# A helical minibinder against a MobA-like NTP transferase domain

The target is a MobA-like NTP transferase domain-containing protein from Beijerinckiaceae, and the sequence used here may be just one domain of it. The site is mostly helical. Its nonpolar residues include Val20, Leu23, Val24, Val27, Ala28, Val31, Ile51 and Ala55, and its polar ones include Asp17, Arg21, Ser30 and His54.

Target sequence: MLSVIVLCGFAEPVRPDAVVRTLVPLVAASVRGLVRDVILAGPQDAELGVIAEHAGCAAFESATEAAALRDAIAAARSADLMILIAGHVPQAGFFEEIEDLLNMRGSADQSGRVLKTAPVTFYERICPALAPVVGIIASQSRCAKIKIESFQQLRRAVDARKSLRARLQSIMGRPN

Starting binder, a 67-residue minibinder: NRVSQFFHLIKLFLPLSKAKSSKSKKFAEEFERKLEKIEKEAEEKGMSPEETAERVTDLYEKFLEKQ

Here is the predicted structure of the unmutated complex.
Amino acid sequence: MLSVIVLCGFAEPVRPDAVVRTLVPLVAASVRGLVRDVILAGPQDAELGVIAEHAGCAAFESATEAAALRDAIAAARSADLMILIAGHVPQAGFFEEIEDLLNMRGSADQSGRVLKTAPVTFYERICPALAPVVGIIASQSRCAKIKIESFQQLRRAVDARKSLRARLQSIMGRPN
Amino acid sequence: NRVSQFFHLIKLFLPLSKAKSSKSKKFAEEFERKLEKIEKEAEEKGMSPEETAERVTDLYEKFLEKQ
Repeated sequence: MLSVIVLCGFAEPVRPDAVVRTLVPLVAASVRGLVRDVILAGPQDAELGVIAEHAGCAAFESATEAAALRDAIAAARSADLMILIAGHVPQAGFFEEIEDLLNMRGSADQSGRVLKTAPVTFYERICPALAPVVGIIASQSRCAKIKIESFQQLRRAVDARKSLRARLQSIMGRPN
Repeated sequence: NRVSQFFHLIKLFLPLSKAKSSKSKKFAEEFERKLEKIEKEAEEKGMSPEETAERVTDLYEKFLEKQ
């Protein structure tokens, strides 16, 4: 099972409806027993409390991304952790691949995975490795040992060399 | 209950959607009516949490496609 941390509004501002849209598939996965807990982490003005209450999530609001991540990682209930930037929605097959990964390895401790958006630019379609990293899967214990400065520093320090094959669709900047 | 939290989250989405346009308000009211139907059926028939979440997710995705 996974603990999922959703980073809300540090990388770029995120509207409440985008946070909810990010959460829907995660809470659905929790109903199905793949996700143990979901944790929201955001800046102090992110207004996550109402959303967290409705979703049955913990919420951590801090002045810095580093502090919010440290609190969320410490609160996570599973040994396998996913950190996801809000505004990115799993495509088909995403949770099936994660389930296979966790069952095959017994945990994510062998090596983490990076989570990437679907390629959308010409350069990303030619070289899929250029697609933005919007999350990671890693062990909670490994993340807890790192002196966290930011999400980007954390993902590099975890040294996750492989990406999940399933991608995420960005909903940031989409009209309506 | 985790299914109840899922319903609460989906219902929170409706006010956010209704604020966008009068067209969105009409679709959100139709979605709300269909959501209430699923919730009632789940309670009366004792639908599994997994079946209930699947039905609601399918409805939600169809609603997003109409936007």

Every structure and binding outcome here is a computed prediction, with no affinity measurement behind it. Each mutant is made from the best design so far and compared with it. At the outset that is the starting binder, which cannot be placed on the target with confidence.

## Binder helices 1 and 3

L16V, in binder helix 1, is predicted to be deleterious. Valine is shorter than leucine and less comfortable in a helix, but neither design has a reliable bound position, so there are no contacts to explain the result.

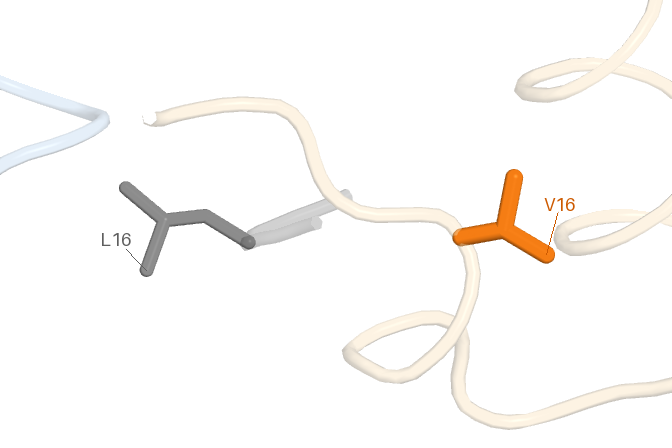
L16V, with the earlier binder overlaid on the new pose, the old side chain gray and the new one orange; target residues, blue in these close-ups, are too distant to appear. Dashes in these pictures mark polar contacts in a single prediction; the description keeps to bonds found in a majority of the models.

A53V, in binder helix 3, is expected to help greatly. With alanine the binding mode is uncertain, whereas the mutant settles onto the site with Val53 against the target's Ala28 and Val31. The two added methyl groups plausibly fill space beside this nonpolar patch that alanine leaves empty. The mutant becomes the best design so far, and A53V is carried forward.

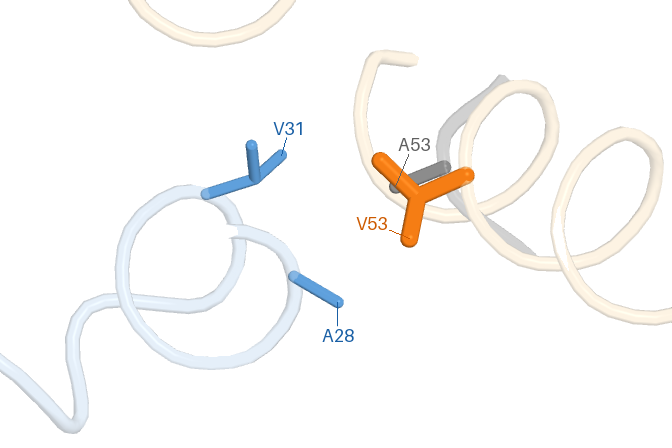
A53V, shown with target residues Ala28 and Val31.

## Helix 1 and the target surface around Val20

F13D is predicted to be deleterious. The binder's Phe13 lies against the target's Val20 and Arg21, while aspartate keeps only Val20. An acid might seem a good partner for arginine, but no salt bridge appears. The broad aromatic ring probably covers this surface better than a short, charged side chain can.

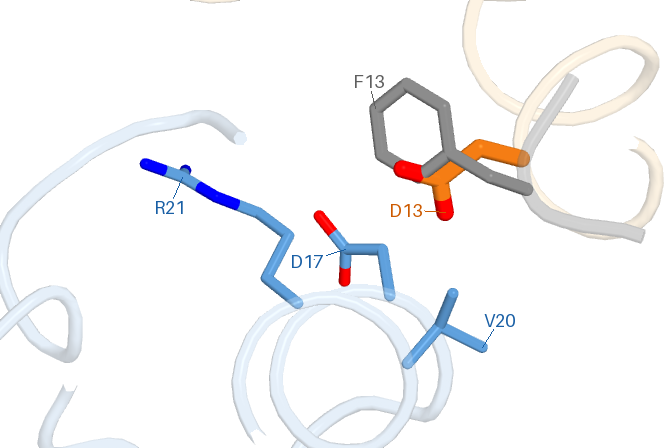
F13D beside the target's Asp17, Val20 and Arg21.

L16Y is expected to hurt. The binder's Leu16 rests on the target's Pro16 and Asp17, but tyrosine finds no consistent partner. Although binder Phe13 now reaches Asp17, that apparently does not make up for the contacts lost at position 16.

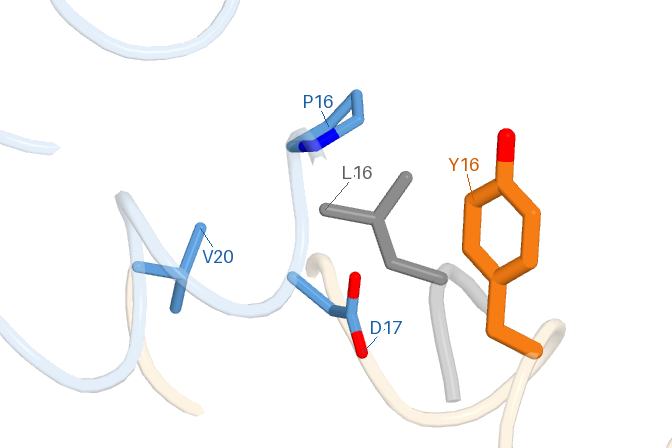
L16Y, shown with the target's Pro16, Asp17 and Val20.

For L9Q, the prediction is strongly deleterious. The binder's Leu9 sits in a hydrophobic pocket formed by the target's Val20, Leu23, Val24, Val27 and Ala55. With glutamine, the binder can no longer be docked reliably. A polar amide would have to shed water to enter this pocket, and it would probably find little to hydrogen bond with in return.

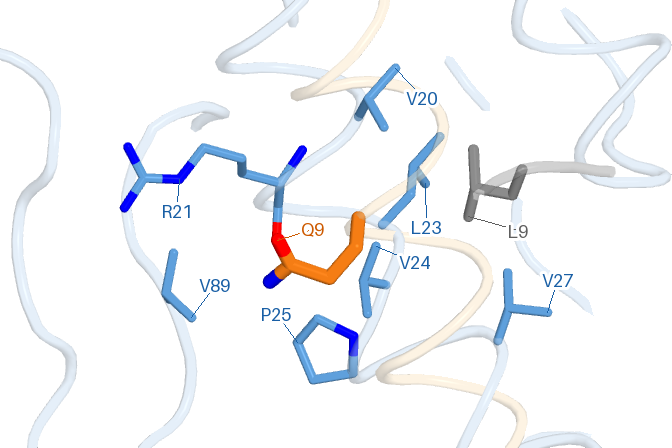
L9Q overlaid on the earlier design's pose, with target residues Val20, Arg21, Leu23, Val24, Pro25, Val27 and Val89.

L9M is also expected to hurt badly. Methionine still meets the target's Leu23, Val24, Val27 and Ala55, but misses Val20. Nearby, binder Leu12 trades Val20 for Val50, and binder Phe13 picks up Asp17. Hydrophobicity alone therefore seems insufficient, and leucine's branched shape may be what seats this stretch of helix against Val20.

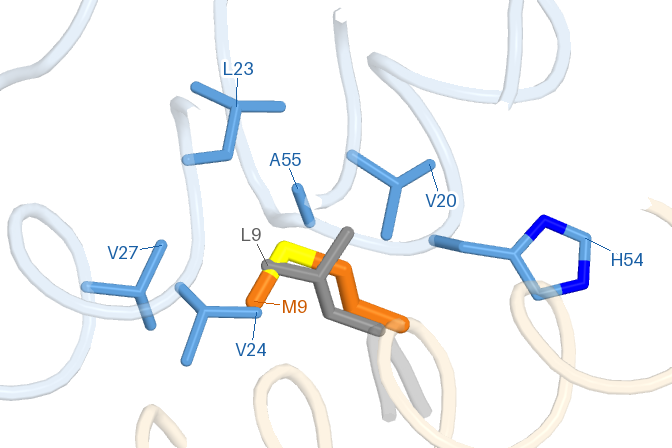
L9M among the target's Val20, Leu23, Val24, Val27, His54 and Ala55.

## Helix 3 and the target from Val24 to Arg32

Y60V is predicted to be highly deleterious. The binder's Tyr60 leans on the target's Val24, and with valine the whole binding mode becomes uncertain. The shorter side chain probably cannot span the gap from helix 3 to the target, although the ring may also support the binder's own fold.

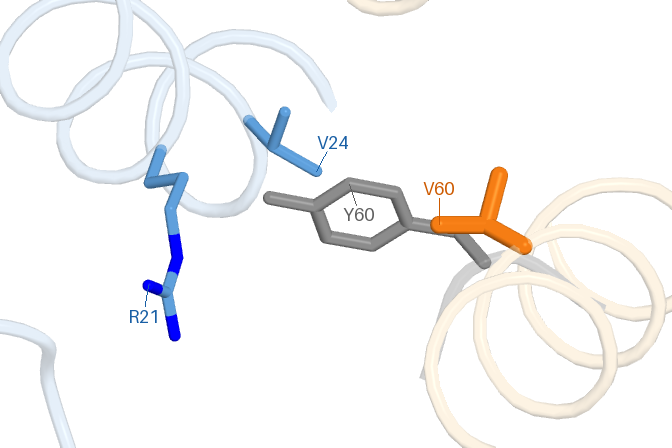
Y60V, shown with target residues Arg21 and Val24.

E50D comes out neutral in the prediction and is not kept. The binder's Glu50 only grazes the target's Val31 and Arg32, and aspartate does the same. Shortening the side chain while keeping its charge seems to matter little at this edge of the interface.

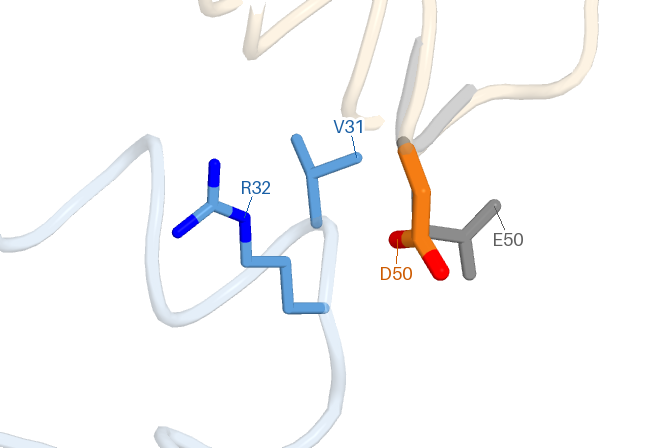
E50D near the target's Val31 and Arg32.

## Helix 1 from position 8 to position 16

L16G is expected to hurt. Glycine has no side chain to take over leucine's contacts with the target's Pro16 and Asp17. Binder Phe13 moves onto those residues but leaves Arg21, and binder Leu12 loses Val20. The binder's Lys18 also comes close to the target's like-charged Arg15. Lost packing and a more flexible helix could both contribute.

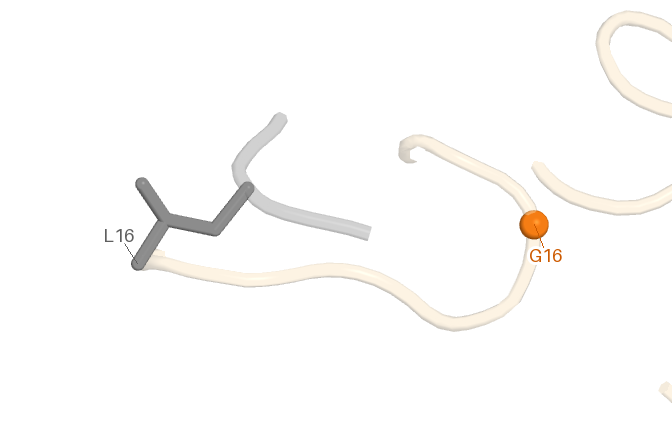
L16G, with the earlier binder overlaid on the new pose and no target residue near enough to draw.

The prediction for L12T is severely deleterious. The binder's Leu12 bridges the target's Val20, Ile51 and His54, whereas threonine retains only His54. Being shorter and more polar, it likely leaves the nonpolar surface between Val20 and Ile51 poorly covered.

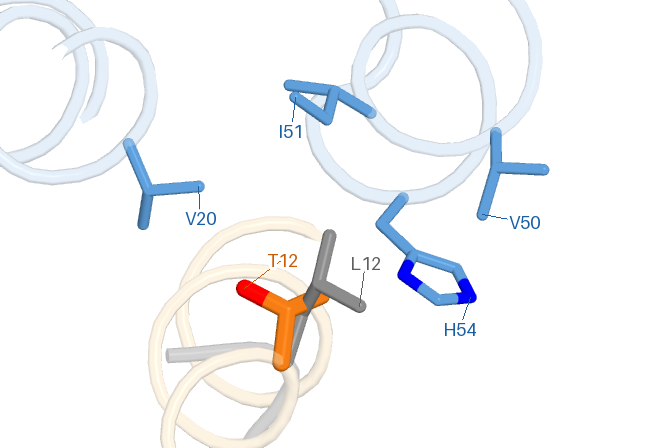
L12T with the target's Val20, Val50, Ile51 and His54.

P15K is predicted to be highly beneficial. Neither proline nor lysine at binder position 15 makes lasting contact with the target, so the contacts do not explain the gain. Proline lacks the backbone NH needed for helical hydrogen bonding, and replacing it may steady helix 1 between the interface residues Phe13 and Leu16. The best design so far now carries A53V+P15K.

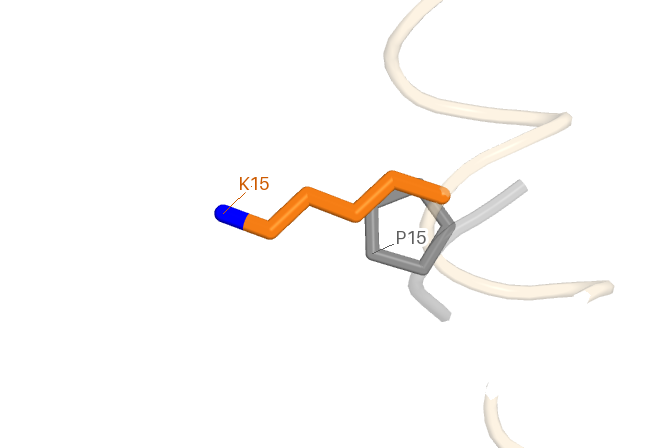
P15K, with no target residue close enough to be shown.

L16Y, made this time with Lys15 present, is predicted to be neutral and is not adopted. Tyrosine now keeps leucine's contacts with the target's Pro16 and Asp17 and adds Val20. Meanwhile binder Phe13 loses Val20 and binder Leu64 loses Arg21, so gains and losses may cancel. The contrast with the earlier L16Y suggests that a replacement's effect depends on the helix around it.

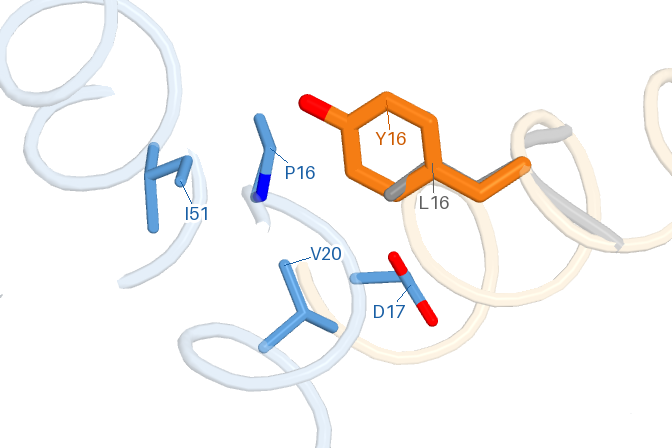
L16Y in the Lys15 binder, with target residues Pro16, Asp17, Val20 and Ile51.

L9F is expected to hurt a great deal. Phenylalanine keeps the target's Val20, Leu23, Val24 and Ala55, but gives up Val27 and reaches toward Ile51 and His54. Binder Leu12 loses Ile51, Leu16 trades Pro16 for Val20, and Leu64 loses Arg21. The binder's Tyr60 gains a hydrogen bond to the backbone of target Arg21, but its Lys20 approaches that arginine's positive charge. The ring seems to disturb the surrounding fit. Together with glutamine and methionine, it points to a pocket that selects for both nonpolar character and shape.

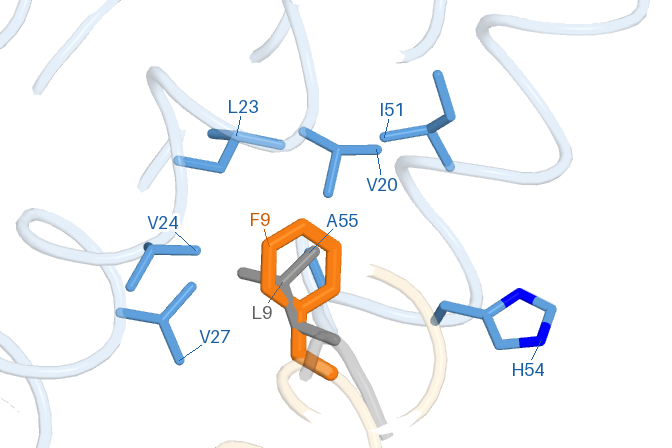
L9F among the target's Val20, Leu23, Val24, Val27, Ile51, His54 and Ala55.

H8R is expected to make little difference and is left out. Histidine and arginine at binder position 8 both lie against the target's His54. The contact is preserved and nothing new is added, which suggests that this position has some tolerance.

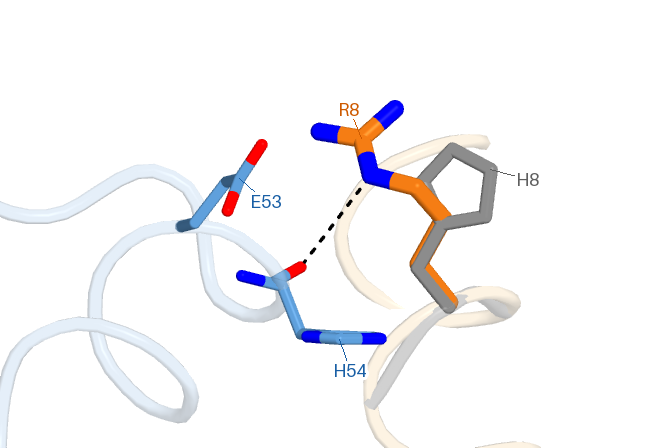
H8R beside the target's Glu53 and His54.

## Helix 3 and the target's Arg21

L64A is predicted to be deleterious. The binder's Leu64 rests against the target's Arg21, which alanine only brushes. Binder Leu16 gains Val20 and Glu50 settles against Val31, but Phe13 loses Val20 and Lys20 draws near the like-charged Arg21. Leucine probably helps by covering the nonpolar stem of the arginine side chain.

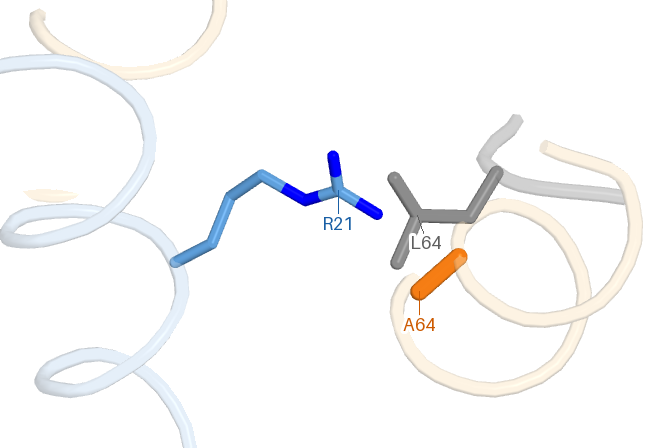
L64A next to the target's Arg21.

## The resulting complex

The best design overall is A53V+P15K. It is predicted to bind far better than the starting binder, with a confidently modelled interface.

Final sequence: NRVSQFFHLIKLFLKLSKAKSSKSKKFAEEFERKLEKIEKEAEEKGMSPEETVERVTDLYEKFLEKQ

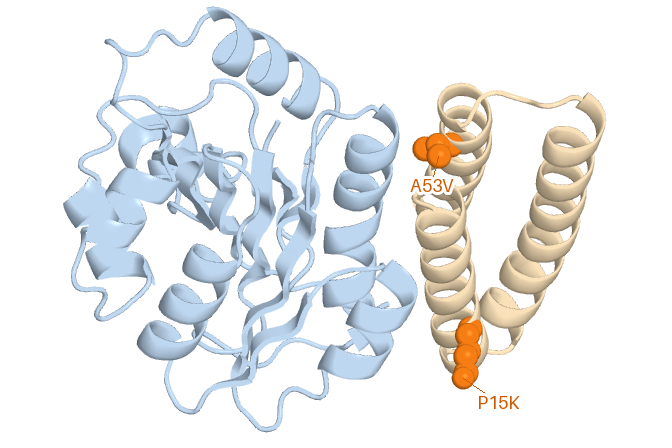
The whole final complex, with the target pale blue, the binder pale orange and the side chains that differ from the start as orange spheres.

## What this target wants from a binder

The predictions favor a closely fitted hydrophobic face on binder helix 1. Leu9 is central, filling the pocket between the target's Val20, Leu23, Val24, Val27 and Ala55. Leu12 supplies nonpolar reach to Val20 and Ile51, and the ring of Phe13 covers Val20 and Arg21. Position 16 favors a side chain that reaches Pro16 and Asp17. Leucine serves, and tyrosine matches it only once Pro15 has been replaced.

On helix 3, the predictions favor valine over alanine at position 53, against the target's Ala28 and Val31. They also favor the large Tyr60 against Val24, and Leu64 against Arg21. Binder positions 8 and 50 tolerate the similar replacements tried.

Other modelled contacts are untested by mutation. Binder Val3, Phe6 and Ile10 extend the hydrophobic face, and Gln5 meets the target's Ala55 and Gly56. At one end, binder Arg2 hydrogen bonds to the target's Ser30 and to the backbone of Val35 and Arg36. At the other, binder Lys20 forms a salt bridge with target Asp17.

The predictions argue against proline at binder position 15, against short polar residues at 12 and 13, and against shrinking 16, 60 or 64. At position 9, they disfavor even the hydrophobic alternatives methionine and phenylalanine.